A nanobody against an AB hydrolase-1 domain-containing protein

The starting design is a 120-residue nanobody that sits with CDR2, CDR3 and part of its framework against helices and loops of an AB hydrolase-1 domain-containing protein from Eubacteriales. Every structure and ranking here comes from prediction, with no affinity measured.

Target sequence: MRNKQVIILVHGFNKNQSDMFTLKMHLIKLGYHCLTVNLPTRFGSLNDCTSVMKTQLEKLLSGVGYQKIHFVGHSMGGLIIRNYLANNSLPGLGRCVFISCPSKGSSLADKFCKLFPFITKILKSLNDLRVNALEIPNPKNTTNLEIGVIAGNKSNLLLGVFLKKENDGRVEVDSTKIETMTDFIIKPYGHKEIHYQPDTASLVDDFLLTGKFNSMR

Starting nanobody: QVQLVETGGGLVQAGGSLRLSCAASGNISGIVAMGWFRQAPGKQRELVAAILSNGDTEYADSVKGRFTISRDNTKGSVYLQMNSLKPEDTAVYYCAALYLDEDEGLSPYWGRGTQVTVSS

Here is the predicted structure of the unmutated complex.
């Protein structure tokens, strides 16, 4: 029953909670109780963002009746969720969906750090987003955490010309994959638009209910 | 979104000085770093100096102690004071800005370049 299930929606780099509002509205229409966090993804590191999220979740979940808490992250938001769950236990943890999340890092972050190696002094998360820069441990107490990965393959952003493999204009499809993921699907969307699409919300719902994506969406 | 115009290049004898200026126009509030790159004939473009929005500066090893970067934070203008110039400093000097856009993300912008020629 969706009405007792909470979804935490986590935005990506250089965004705020409003970037998740369209997905939030679609999921609310499906019957979920949805909460957004607002994180310092522009100038904060992965660890900074994780600490802020922990504090916000303590407040947001206070007095909320729920059976399951699910997480849905876009882009860097997926890394923040993984880092949070690696270091914190949460009663009633459900499933996770990561949308265009650079789990293996971003080739674009590598290129910017080569061109301007000092930029990570200001944009701290770029260091965390470099290819193979992070090894985020699996949650120790949830070895069967079910993770769904949604990737985009429409390279419709200007800087996407620097990405040689299948990508969404910022993140290569292969970089979204997690070895222990439960299911995986590719949609013909770009990085900025993928989480705004109604069928993305339907895929999230399918995975949160069943642990599988419906490829007929 | 951002346009960059360099001035101040020219011909100078070894040991001399030049001051480069870069005027930024457009929406400058999103600039997180500005700097100077140079490209000598047959070589790759290389970083010379950069200044971050927090005021921190960075220099290539080959120019440390000779070049100084500075910035007018209110105008987004950047200056490169080049002292004790050597023939090896001969290059086209490009102003660059890193802009953090909500839609396009981190985007580099380049000026057209200004020639610096150092004669012996």
């Amino acid at each position: 029953m969706r009405n007792k299930q909470v979804i935490i929606l986590v935005h990506g780099f250089n965004k705020n909670q409003s970037d998740m509002f369209t997905l939030k509205m679609h999921l609310i229409k499906l019957g979920y109780h949805c909460l957004t966090v607002n994180l310092p993804t522009r100038f904060g590191s992965l660890n900074d963002c994780t600490s802020v999220m922990k504090t916000q979740l303590e407040k947001l979940l206070s007095g909320v009746g729920y059976q399951k808490i699910h997480f849905v992250g876009h882009s860097m938001g997926g890394l923040i969720i993984r880092n949070y769950l690696a270091n914190n236990s949460l009663p009633g943890l459900g499933r996770c969906v990561f949308i265009s999340c650079p789990s293996k890092g971003s080739s674009l972050a590598d290129k910017f750090c080569k061109l301007f190696p000092f930029i990570t002094k200001i944009l701290k998360s770029l260091n965390d987003l470099r290819v193979n820069a992070l090894e985020i441990p699996n949650p120790k107490n949830t070895t069967n955490l079910e993770i769904g990965v949604i990737a985009g393959n429409k390279s419709n952003l200007l800087l996407g010309v620097f990405l040689k493999k299948e990508n969404d204009g910022r993140v290569e499809v292969d970089s979204t994959k997690i070895e222990t993921m439960t299911d995986f699907i590719i949609k013909p969307y770009g990085h900025k638009e993928i989480h705004y699409q109604p069928d993305t919300a339907s895929l999230v719902d399918d995975f949160l209910l069943t642990g599988k994506f419906n490829s007929m969406r | 979104q951002v346009q960059l115009v360099e001035t101040g290049g020219g011909l100078v004898q070894a040991g001399g000085s030049l001051r480069l200026s870069c005027a930024a126009s457009g929406n400058i509030s999103g600039i997180v770093a500005m700097g100077w790159f140079r490209q000598a004939p047959g070589k790759q473009r290389e970083l010379v100096a950069a200044i971050l929005s927090n005021g921190d500066t960075e220099y290539a090893d080959s120019v440390k102690g000779r070049f100084t970067i500075s910035r007018d934070n209110t105008k987004g203008s950047v200056y490169l004071q080049m002292n004790s110039l050597k023939p090896e400093d001969t290059a086209v000097y490009y102003c660059a800005a890193l802009y953090l856009d909500e839609d396009e993300g981190l985007s580099p912008y380049w000026g057209r370049g200004t020639q610096v020629t150092v004669s012996s």

Numbering is sequential along each chain, without an antibody scheme. The target presents a hydrophobic patch of F112, L115, F116, F118, I119 and I122, which the nanobody covers with residues including F37, L47, L52, L98 and L106. Nanobody E58 forms a salt bridge with target K121, L100 lies against target F13, N14 and R42, and the CDR3 backbone hydrogen-bonds to target K15, R170 and K192. All swaps are in the nanobody, each design building on the current lead.

The first design swaps A to W at position 50, N to Y at 54 and A to Q at 96. A50 grazes target F118, N54 meets target I122, and A96 rests on target F116. It ranks far lower, with no reliable pose. All three side chains grow, so crowding is plausible, though none can be blamed alone.

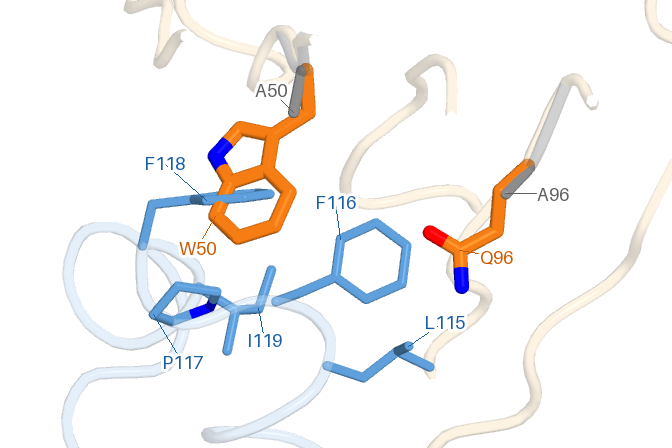
A to W at 50 and A to Q at 96, laid onto the earlier pose near target F116 and F118, with old side chains gray, new ones orange and target residues blue. Dashes in these pictures mark polar contacts in a single prediction; some don't hold up in repeat predictions, and the text doesn't count them.

Next comes E to Q at position 104, whose backbone hydrogen-bonds to target R170. The swap is predicted to be harmless, and the current lead stands. Glutamine keeps that bond, suggesting the negative charge is dispensable.

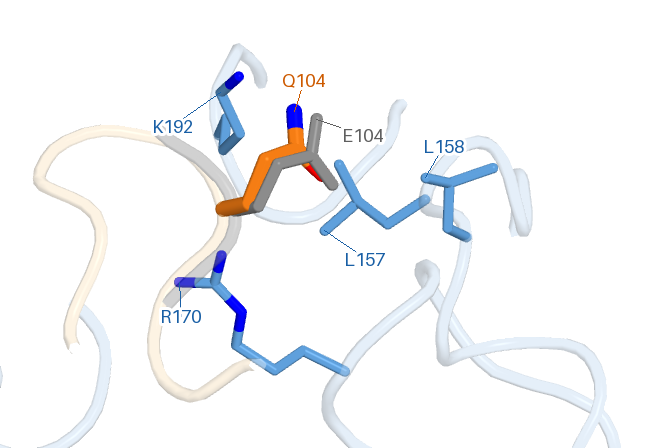
E to Q at 104, beside target L158, R170 and K192.

Swapping L to V at position 52 alters a residue touching target F118, K121 and I122. This is a predicted loss. Valine keeps F118 and I122 but misses K121, and despite some new contacts elsewhere, nanobody F37 and W110 leave target L115. Leucine's extra reach probably helps seat the nanobody.

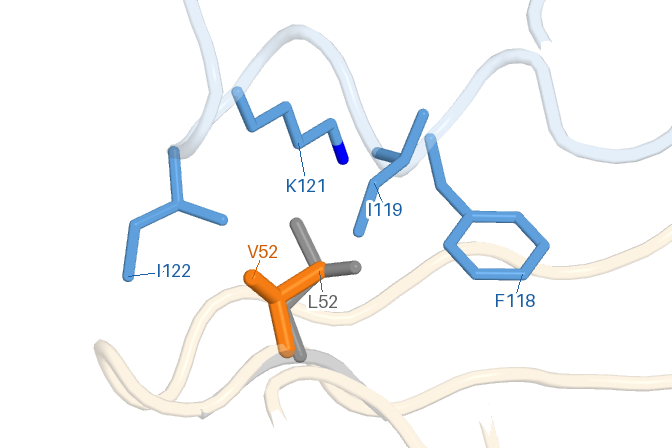
L to V at 52, with target F118, K121 and I122.

Another design tries E to L at position 104, the site of the backbone bond to target R170. It ranks lower. That bond disappears, and leucine settles against target F13 and L129. Since glutamine is tolerated, a greasy side chain may be drawing the loop away from its polar partner.

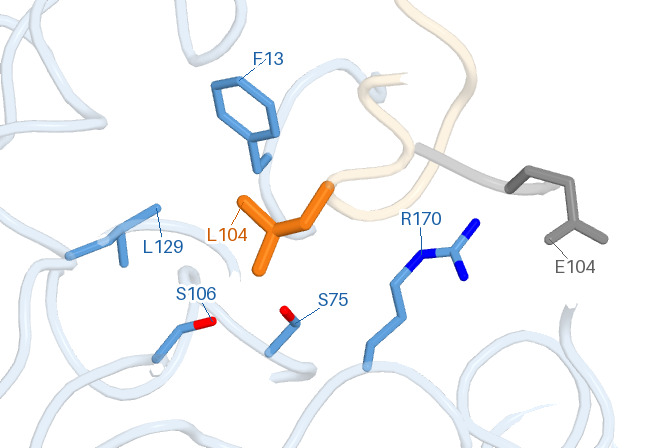
E to L at 104 near target F13, L129 and R170, with the old binder laid onto the new pose.

D to Y at position 56 comes with L to K at 98 and L to V at 106. D56 skims target K121, L98 contacts target F112, F116 and I119, and L106 contacts target F112, L123 and L126. The design is less likely to bind, by the model. It docks differently, with Y56 on target L115, K98 on target L159 and close to the like-charged R170, and V106 just reaching target K192. Disturbing two hydrophobic anchors could explain this, but the swaps are not separated.

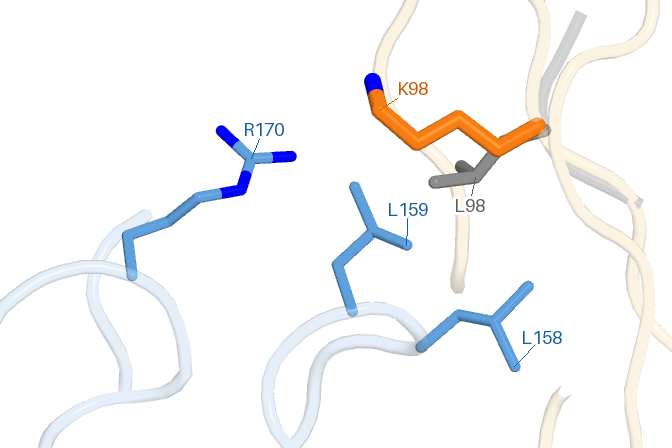
L to K at 98 near target L159 and R170, with the old binder laid onto the new pose.

G to Q at position 105 adds a side chain where glycine only brushes target R170. The predicted loss is large, and no convincing pose emerges. The loop may need glycine's small size or its unusual backbone angles.

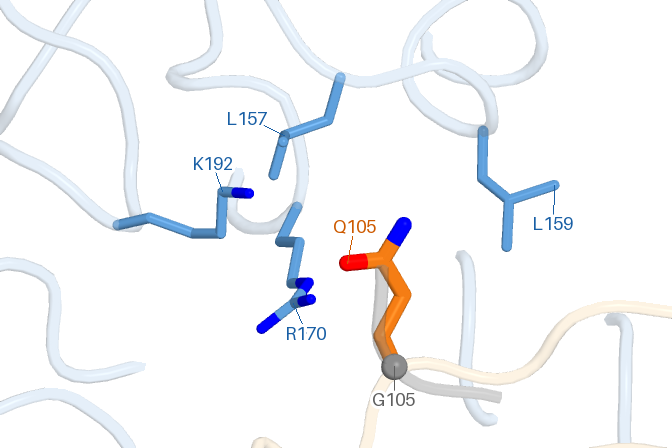
G to Q at 105, laid onto the earlier pose near target L159, R170 and K192.

The next design combines A to R at position 33, L to Q at 98 and E to L at 102. A33 lightly touches target I119, L98 sits in the hydrophobic patch, and the E102 backbone bonds to target K15. The set is predicted to be severely damaging, leaving no dependable pose. Polar groups facing the patch may be costly to bury, though individual effects are unknown.

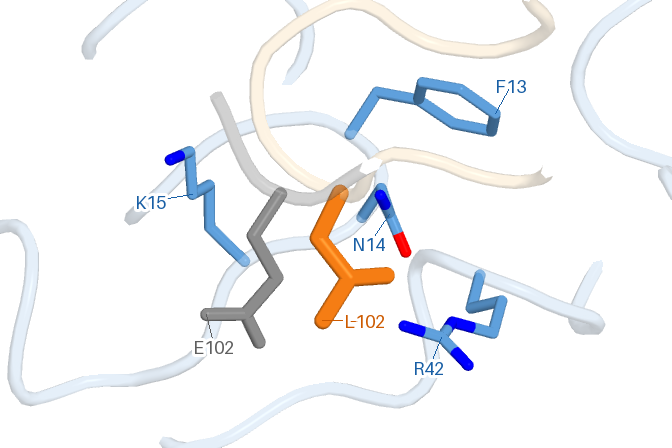
E to L at 102, laid onto the earlier pose by target N14, K15 and R42.

P to L at position 108 replaces a proline resting on target F112. This ranks higher and becomes the current lead. Leucine meets target F116, nanobody L52 gains target I119, and E104 gains a salt bridge to target K192. Meanwhile, nanobody L47 loses target F118, and D103 loses its backbone bonds to target R170 and K192. A longer hydrophobic side chain on a freer backbone probably suits the aromatic patch.

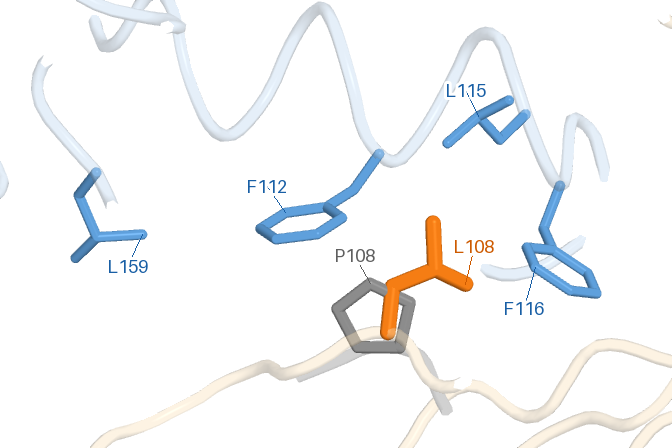
P to L at 108, with target F112, L115 and F116.

With L108 carried forward, E to G at position 102 changes a residue whose backbone bonds to target K15. The swap is predicted to be harmful. That bond survives and nanobody D103 regains its bond to target K192, so the contacts do not explain the loss. Added loop flexibility is one possibility.

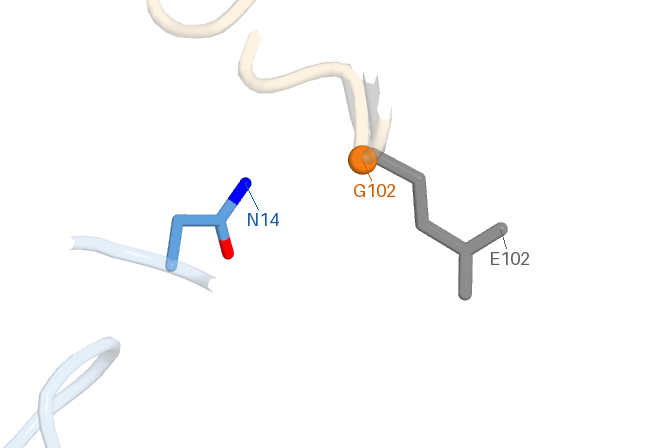
E to G at 102, beside target N14.

M to V at position 34 is then combined with E to Q at 104 and S to D at 107. M34 grazes target F116, E104 now forms salt bridges with target R170 and K192, and S107 has no consistent partner. The ranking is essentially unchanged, and the swaps are not kept. V34 still grazes F116, Q104 retains only its backbone bond to R170, and D107 pairs with that arginine, perhaps offsetting the lost bridges.

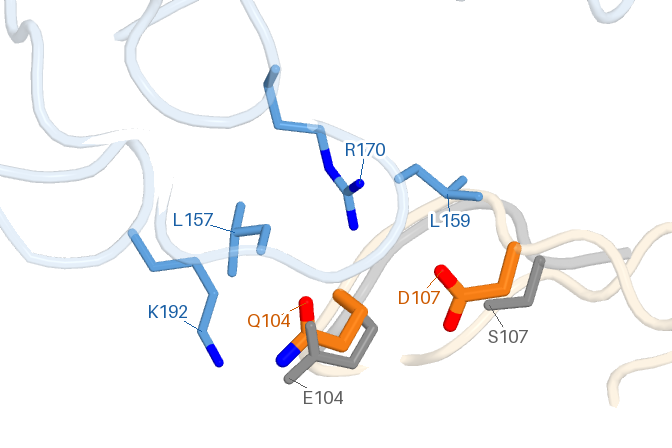
E to Q at 104 and S to D at 107, near target R170 and K192.

Another combination is A to S at position 33, E to Q at 104 and L to G at 108. In the current lead, A33 and L108 both lean on target F116, while E104 engages target R170 and K192. This ranks much lower and cannot be placed with confidence. Since Q104 is tolerated in other designs, poorer packing around F116 seems the likelier cause.

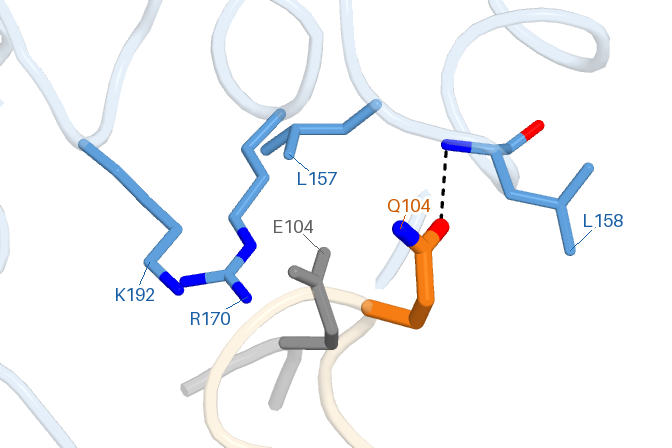
E to Q at 104, with target L157, R170 and K192.

M to V at position 34 and E to Q at 104 return alongside Y to N at 99. M34 skims target F116, E104 pairs with target R170 and K192, and Y99 makes no lasting target contact. The result is a predicted gain, and all three swaps enter the current lead. Q104 keeps its backbone bond to R170, lies against target L158 and hydrogen-bonds to that leucine's backbone, while V34 and N99 contribute little direct contact. N99 may reshape the loop, but the similar earlier design also carries D107, so the credit remains uncertain.

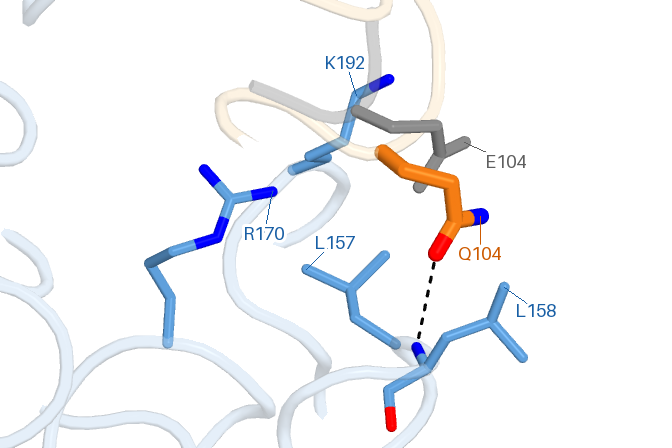
E to Q at 104, among target L157, L158, R170 and K192.

L to V at position 98 shortens the side chain touching target F112, F116 and I119. It is predicted to be tolerated, ranking about level, and is not carried forward. Valine gives up I119 but holds both phenylalanines, which apparently suffices.

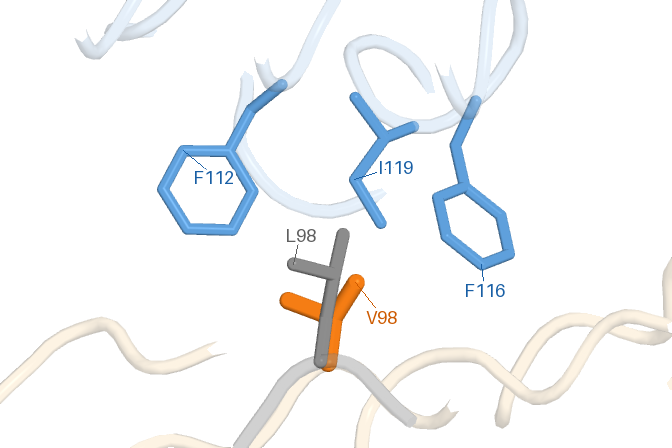
L to V at 98, with target F112, F116 and I119.

D to A at position 103 joins L to I at 106 and L to R at 108. The D103 backbone bonds to target K192, L106 contacts target F112, L123 and L126, and L108 now rests on target L115. By the model, this design is far less likely to bind, and it has no trustworthy pose. Arginine beside the hydrophobic patch is one suspect, though either other swap could distort the loop.

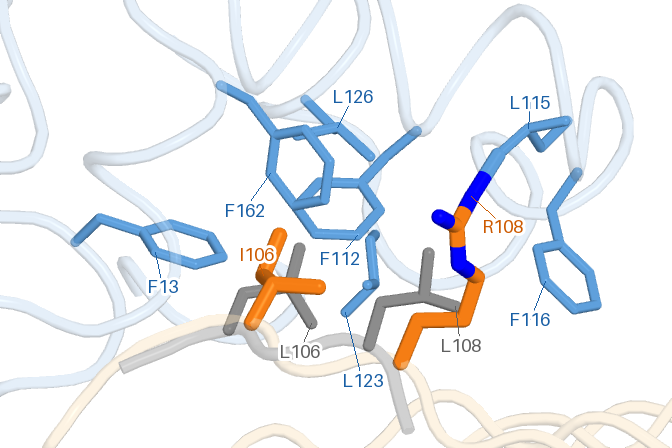
L to I at 106 and L to R at 108, near target F112, L115 and L123.

E to M at position 58 accompanies G to E at 105 and L to V at 108. E58 touches target F118 and pairs with K121, G105 brushes target R170, and L108 meets target L115. The design ranks far lower. In its altered pose, M58 contacts target K121 and I122, E105 skims target L158 and L159, and V108 meets target F116 and F118. Losing the glycine may again matter, as may losing the salt bridge.

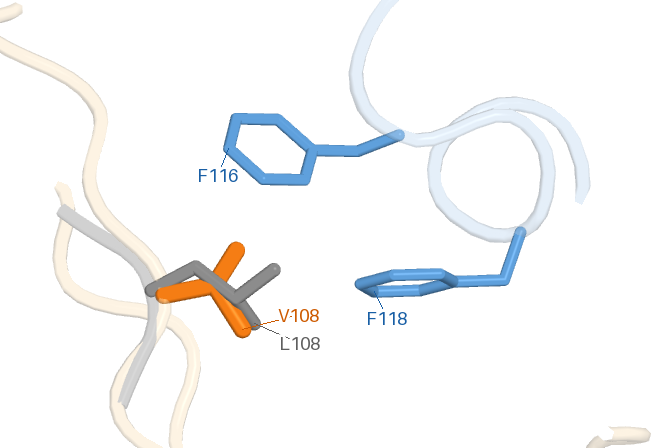
L to V at 108 beside target F116 and F118, with the old binder laid onto the new pose.

The best design overall carries M to V at position 34, Y to N at 99, E to Q at 104 and P to L at 108. It ranks above the start, with moderate confidence in its predicted interface.

Final nanobody: QVQLVETGGGLVQAGGSLRLSCAASGNISGIVAVGWFRQAPGKQRELVAAILSNGDTEYADSVKGRFTISRDNTKGSVYLQMNSLKPEDTAVYYCAALNLDEDQGLSLYWGRGTQVTVSS

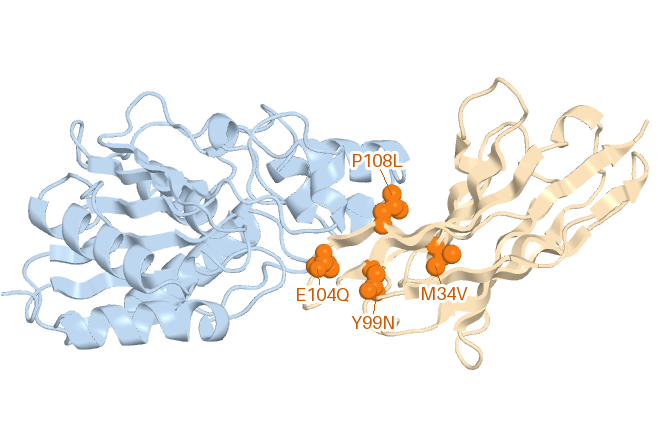
The whole final complex, with the target pale blue, the nanobody pale orange and side chains that differ from the start as orange spheres.

The predictions favor hydrophobic cover over the target's stretch from F112 to L126, supplied by nanobody F37, L47, L52, L98, L106 and L108. Leucine is preferred over valine at 52 and over proline at 108, while 98 accepts leucine or valine. Around this core, the best design keeps L100 against target F13, E58 paired with target K121, and CDR3 backbone bonds to target R170 and K192. At nanobody position 104, the model prefers glutamate or glutamine to leucine, and it favors keeping glycine at 105 while avoiding it at 102. Bulky replacements for the alanines at 33, 50 and 96, and polar or charged residues at 98 and 108, also look unfavorable, though that evidence comes only from combined swaps.